Designing a minibinder against an Amycolatopsis carrier domain-containing protein

Target sequence: MSHGEHAPADRQDLDGLVIGIWRDVLSGPVGPDDDFFALGGDSIKAGQIVARLRKQARTGLSLAEFLAEVSTPRELAALVRARAV

Starting binder sequence: HSMSEEGLKAEIRRLKKAIRSESRRIKALRNFLAELQERLERMASGKEKGKSAKEYRDLERFYESLQEILEVAKARLPRLKIELREAEAEAQ

The two are predicted to dock like this:
Amino acid sequence: MSHGEHAPADRQDLDGLVIGIWRDVLSGPVGPDDDFFALGGDSIKAGQIVARLRKQARTGLSLAEFLAEVSTPRELAALVRARAV
Amino acid sequence: HSMSEEGLKAEIRRLKKAIRSESRRIKALRNFLAELQERLERMASGKEKGKSAKEYRDLERFYESLQEILEVAKARLPRLKIELREAEAEAQ
Repeated sequence: MSHGEHAPADRQDLDGLVIGIWRDVLSGPVGPDDDFFALGGDSIKAGQIVARLRKQARTGLSLAEFLAEVSTPRELAALVRARAV
Repeated sequence: HSMSEEGLKAEIRRLKKAIRSESRRIKALRNFLAELQERLERMASGKEKGKSAKEYRDLERFYESLQEILEVAKARLPRLKIELREAEAEAQ
């Protein structure tokens, strides 16, 4: 296993990671501009997305930030990039 | 004018989508708050499978955070509607 897998390096890697997490949690097809709440997202599913993303992208994103700011996978990816060091 | 015709049409589509998203967010947050309030009441009365006083305080803080998020979303919605009207007027 590679120990070099840490934070996503570019837009394509992170966007795919986010969409994959959403597909898993929401159990269905997810495109980059699909609305979380329209897809049946709730606070439990938002918590699951945030928890996975914190581990896989090593981001400090909070559940409150997600619920306040995020509607789509593209927006989530942009928020994670904005928080990167 | 500040944008090309195609750029302005795209902005109108974006604003319409953002308005729908904010409306859904407001509805979802109201539902989350109602569910959390009911759970807080059960914990306070001792009818919930007992967790610590810490768990009650953590949930109460989360509830308060969601109330603030709801108020922000409610303030964003009318501002988005103003932006849409302005973009539509420019596109006439």

Every structure and every effect on binding described here is computed, not measured.

1. Q: In the starting binder, our first template, K17 hydrogen-bonds to the backbone of target D33, F62 rests on target L63 and L67, and I69 on target A64 and A68. What happens to binding with K17L/F62Y/I69M? A: It likely falls sharply. The model cannot place this design reliably on the target, so no contacts show which swap is responsible.

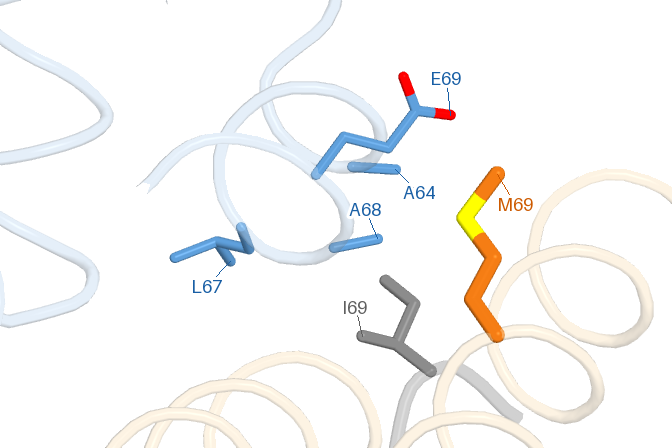
I69M is shown near target A64, L67, A68 and E69, with the old side chain gray, the new one orange and target residues blue. These views use one predicted model apiece and draw its polar contacts as dashes; only those that persist from model to model count as bonds in the text.

2. Q: Binder R24 lies against target F37 and A38, while binder R25 touches target F37 and hydrogen-bonds to S71 and the backbone of L67 and V70. Would R24K/R25L leave binding unaffected? A: No, predicted binding drops steeply, and no dependable complex emerges. Leucine's side chain cannot make arginine's hydrogen bonds, a plausible cause, though R24K may contribute.

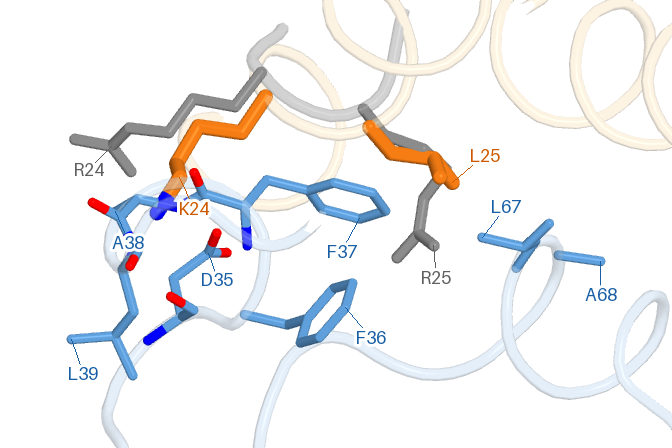
R24K/R25L is overlaid on the template's pose near target D35, F37, A38 and L67.

3. Q: Binder K17 bonds to the backbone of target D33, while binder K27 and E71 have no lasting target contact. Does K17R/K27A/E71P lose affinity? A: No, it is predicted to gain affinity, and it becomes the template. None of the new residues holds steadily to the target, although binder R25 now also touches target A68. The contacts do not clearly explain the gain.

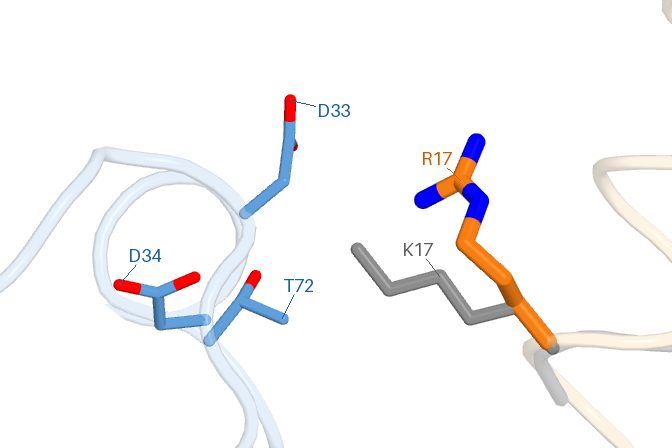
K17R is shown near target D33, D34 and T72.

4. Q: Binder R24 and R25 both lean on target F37, and binder S65 grazes target A64. How does R24F/R25S/S65F compare with the template? A: It probably does much worse, with no convincing bound arrangement. Serine is likely too short to reach R25's hydrogen-bond partners, but the three effects cannot be separated.

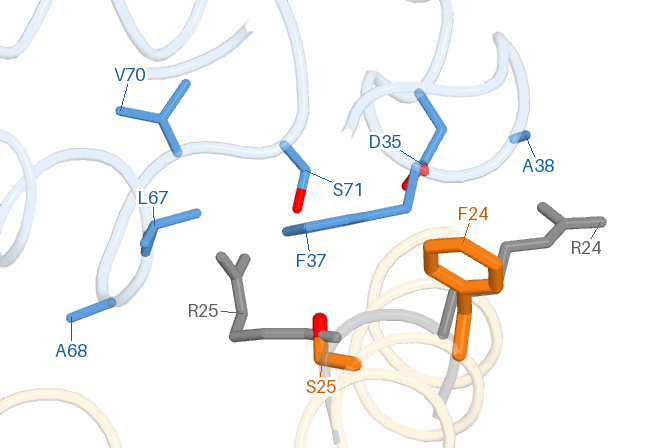
R24F/R25S is overlaid on the template's pose near target F37, A38, L67 and S71.

5. Q: Binder A28, on the first helix, touches only target F37. What happens to binding with A28F? A: It likely goes up, and this design becomes the template. F28 keeps the F37 contact and also reaches target D42, S43 and L67. The large ring appears to fill space that alanine's methyl group leaves empty.

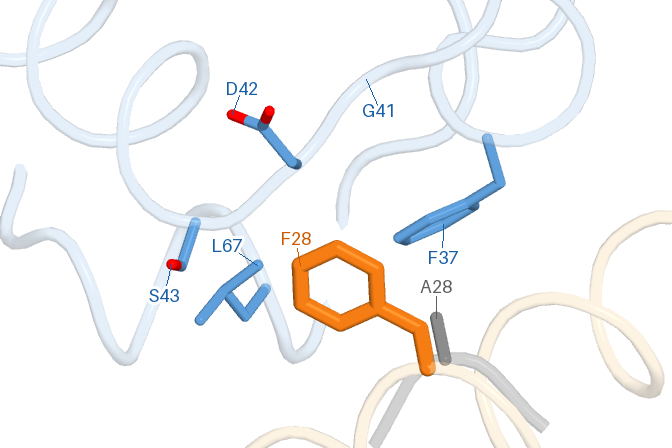
A28F is shown among target F37, G41, D42, S43 and L67.

6. Q: Binder F32 sits against target S43 and L67, binder F62 against target L63, and binder L66 brushes target A64 and L67. Is it true that F32W/F62Y/L66Y would leave binding unaffected? A: No, binding is expected to fall greatly. W32 keeps its neighbors and hydrogen-bonds to S43, and Y66 settles onto L63, A64 and L67, but Y62 loses its hold. Three bulkier side chains may fit poorly together despite the added contacts.

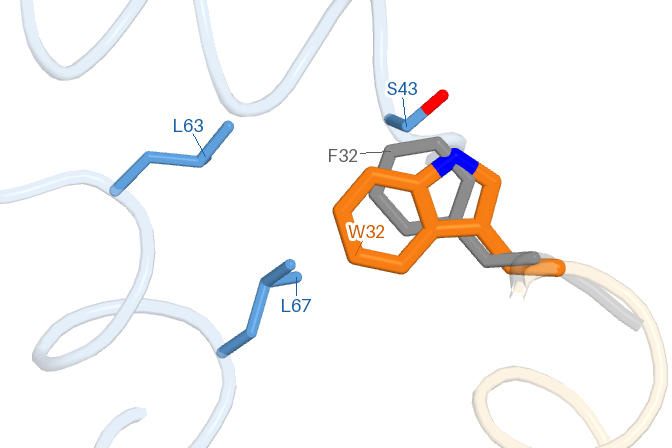
F32W is shown beside target S43, L63 and L67.

7. Q: Binder F28 contacts target F37, D42, S43 and L67, binder E35 skims target S43, and binder F62 meets target L63. Does F28Y/E35K/F62H lose affinity? A: Yes, the predicted loss is large. Y28 hydrogen-bonds to the S43 backbone but leaves L67, K35 has no stable partner, and H62 makes only glancing contact. Binder R24 and F32 also lose target F37 and L67, respectively. The new bond probably cannot repay the lost nonpolar packing.

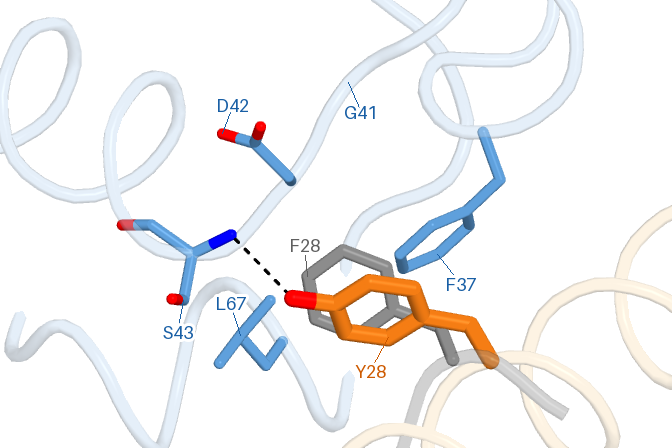
F28Y is shown with target F37, D42, S43 and L67.

8. Q: Binder G7, early in the first helix, makes no consistent contact with the target. How does G7E measure up against the template? A: It probably about matches the template, which is kept. E7 finds no partner either, consistent with a position outside the interface.

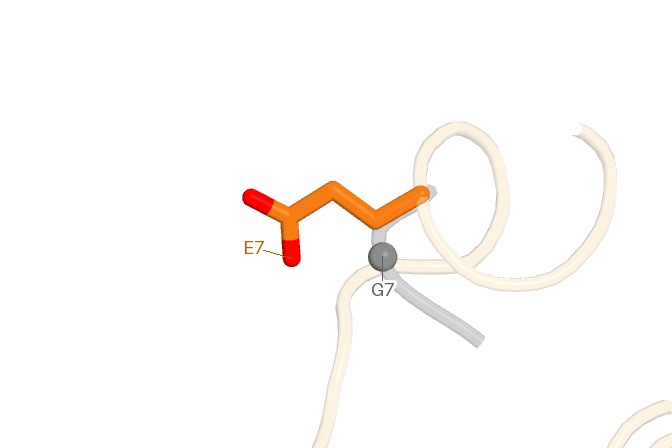
G7E is shown with no target residue close enough to draw.

9. Q: Binder R24, R25 and F28 all press against target F37. What happens to binding with R24G/R25N/F28Y? A: It likely drops a great deal, and the binder's placement becomes uncertain. Shortening both arginines plausibly strips packing from F37 and puts R25's former partners out of reach, though F28Y may add to the loss.

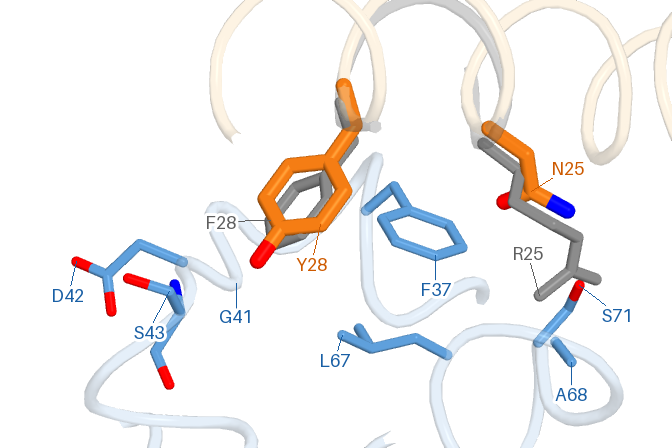
R25N/F28Y is overlaid on the template's pose near target F37, S43, L67 and S71.

10. Q: Binder R76, on the second helix, hydrogen-bonds to the backbone of target A68. Would R76W leave binding unchanged? A: No, predicted binding drops. W76 makes no lasting contact, suggesting that its rigid ring cannot reach the backbone carbonyl as a long, flexible arginine does.

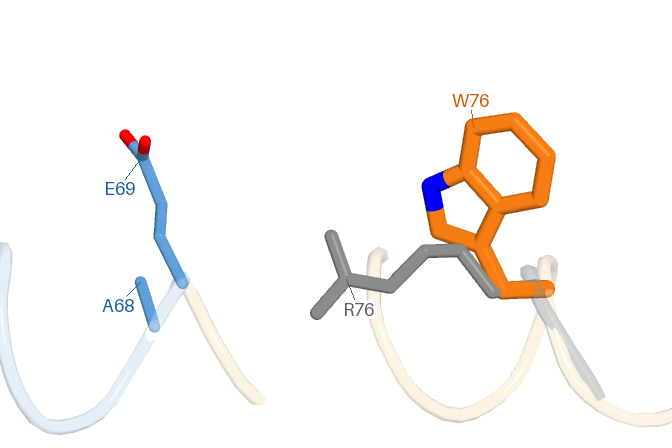
R76W is shown near target A68 and E69.

11. Q: Binder R25 lies on target F37 and A68 and hydrogen-bonds to target S71 and the backbone of L67 and V70. Does R25Q cost affinity? A: Yes, the computed loss is severe, and this swap alone leaves no trustworthy complex. Glutamine can donate hydrogen bonds but is shorter and neutral, so the site seems to need arginine's reach and charged, many-donor tip.

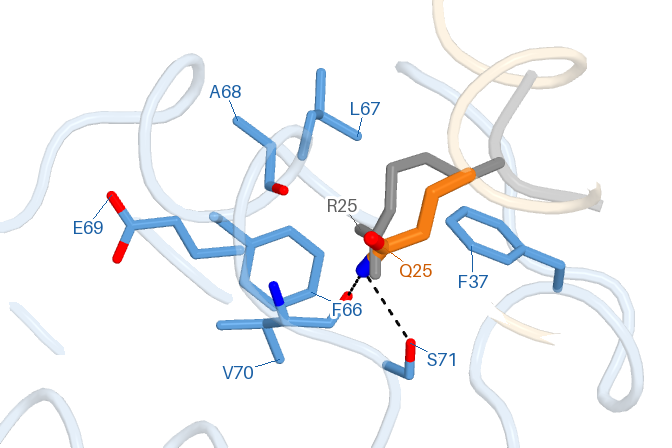
R25Q is shown with target F37, L67, A68, V70 and S71.

12. Q: Binder S21 hydrogen-bonds to target D35, binder R25 bonds to target L67, V70 and S71, and binder E35 grazes target S43. How does S21Y/R25F/E35T fare against the template? A: It probably falls far short, with no reliable placement. Losing R25 could suffice, since a phenyl ring offers bulk without hydrogen bonds, so the other swaps cannot be judged.

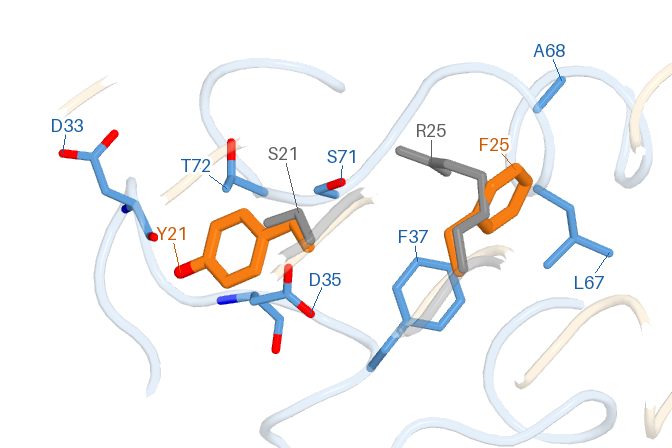
S21Y/R25F is overlaid on the template's pose near target D35, F37, L67 and S71.

13. Q: Binder R20 has no regular target partner, while binder F32 rests on target S43 and L67. What happens to binding with R20P/F32L? A: It likely rises, making this design the template. P20 stays off the target and L32 touches only S43, but binder R24 gains a salt bridge to target D35 and binder F62 regains target L67. The smaller leucine or a proline-induced bend might let the helices settle differently, but neither swap is tested alone.

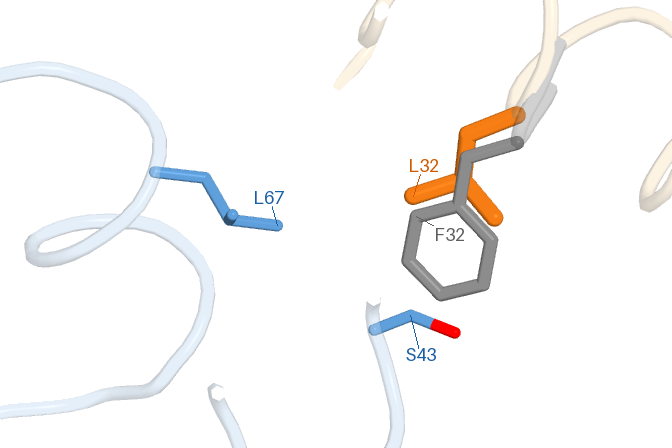
F32L is shown beside target S43 and L67.

14. Q: Binder L32 sits against target S43. Is it true that L32T would make no difference? A: No, binding is predicted to weaken. T32 loses that contact, probably because threonine is too short to span the gap.

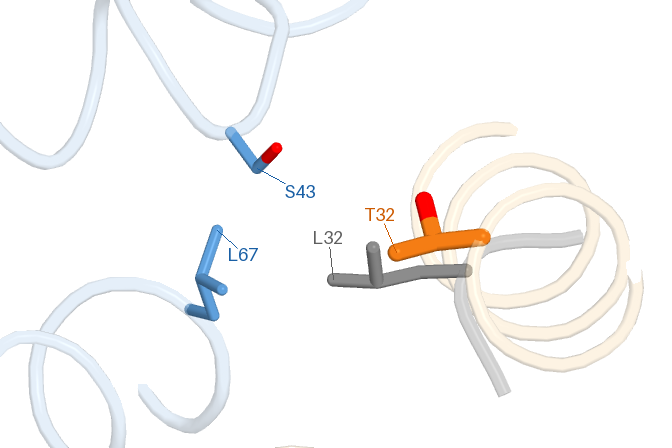
L32T is shown beside target S43 and L67.

15. Q: Binder F28 spans target F37, D42, S43 and L67. Does F28H lose affinity? A: Yes, modelled affinity falls. H28 keeps F37 and D42 but gives up S43 and L67, while binder F62 picks up target A64. The smaller, more polar ring likely fills this site less well.

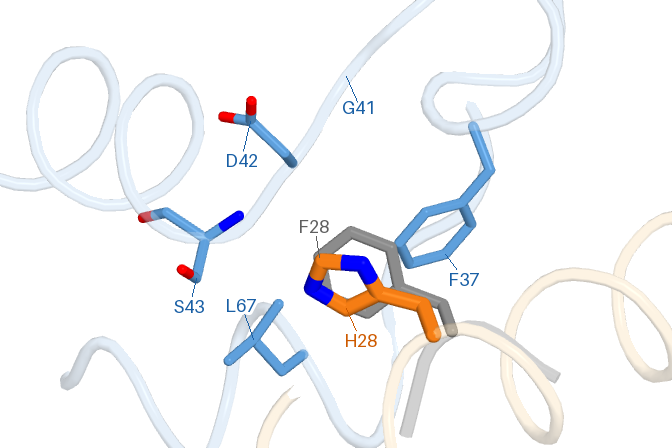
F28H is shown among target F37, D42, S43 and L67.

16. Q: Binder F28 fills the space between target F37 and L67, and binder R76 bonds to the backbone of target A68. How does F28N/R76M compare with the template? A: It probably underperforms by a wide margin. N28 retains only F37 and M76 has no steady partner. These losses apparently outweigh a new hydrogen bond from binder S21 to target S71 and new packing of binder F62 against target A64.

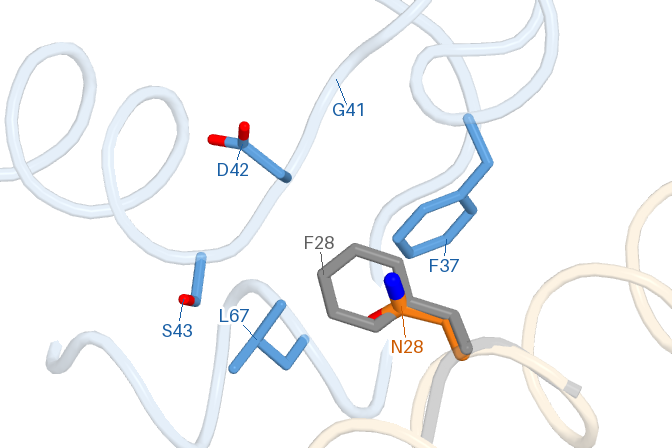
F28N is shown with target F37, D42, S43 and L67.

17. Q: Binder F28 reaches from target F37 to L67, binder F62 covers target L63 and L67, and binder L66 just brushes target L67. What happens to binding with F28Y/F62L/L66F? A: It likely declines sharply. Y28 again gains a bond to the target S43 backbone and leaves L67, L62 scarcely reaches L63, and binder L32 loses S43. F66 lies against L63 and L67, but seemingly cannot offset the packing lost elsewhere.

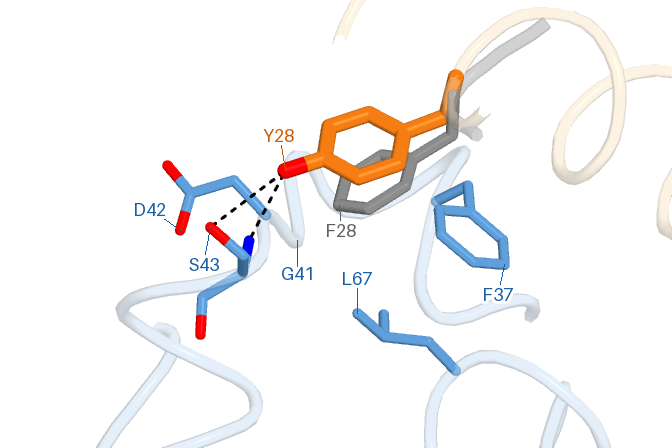
F28Y is shown near target F37, G41, D42, S43 and L67.

The best overall is design 13, which carries K17R/R20P/K27A/A28F/F32L/E71P and is predicted to bind far better than the starting binder, with a confidently modelled interface.

Final sequence: HSMSEEGLKAEIRRLKRAIPSESRRIAFLRNLLAELQERLERMASGKEKGKSAKEYRDLERFYESLQEILPVAKARLPRLKIELREAEAEAQ

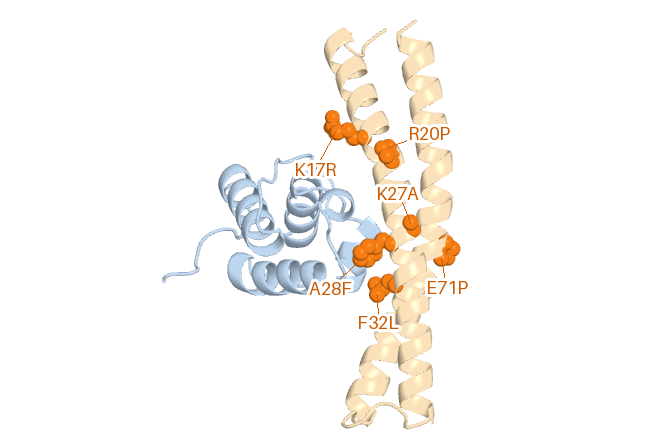
The whole final complex is shown with the target pale blue, the binder pale orange and side chains that differ from the start as orange spheres.

The predictions favor a binder with arginine at position 25, hydrogen-bonding to target S71 and the backbone of L67 and V70, and phenylalanine at 28, packed among target F37, D42, S43 and L67. They also prefer leucine to threonine at binder position 32, against target S43, and arginine at 76, reaching the backbone of target A68.

The supporting positions are not tested singly. In the final model, binder R17 and R24 form salt bridges with target D33 and D35, respectively, and binder S21 hydrogen-bonds to D35. Nonpolar binder F62 and I69 cover target L63, A64, L67 and A68.

The predictions argue against replacing binder R25 or R76, or putting a smaller or more polar residue at 28. Tyrosine at 28 and replacements for F62 also look unpromising, though they appear only alongside other swaps.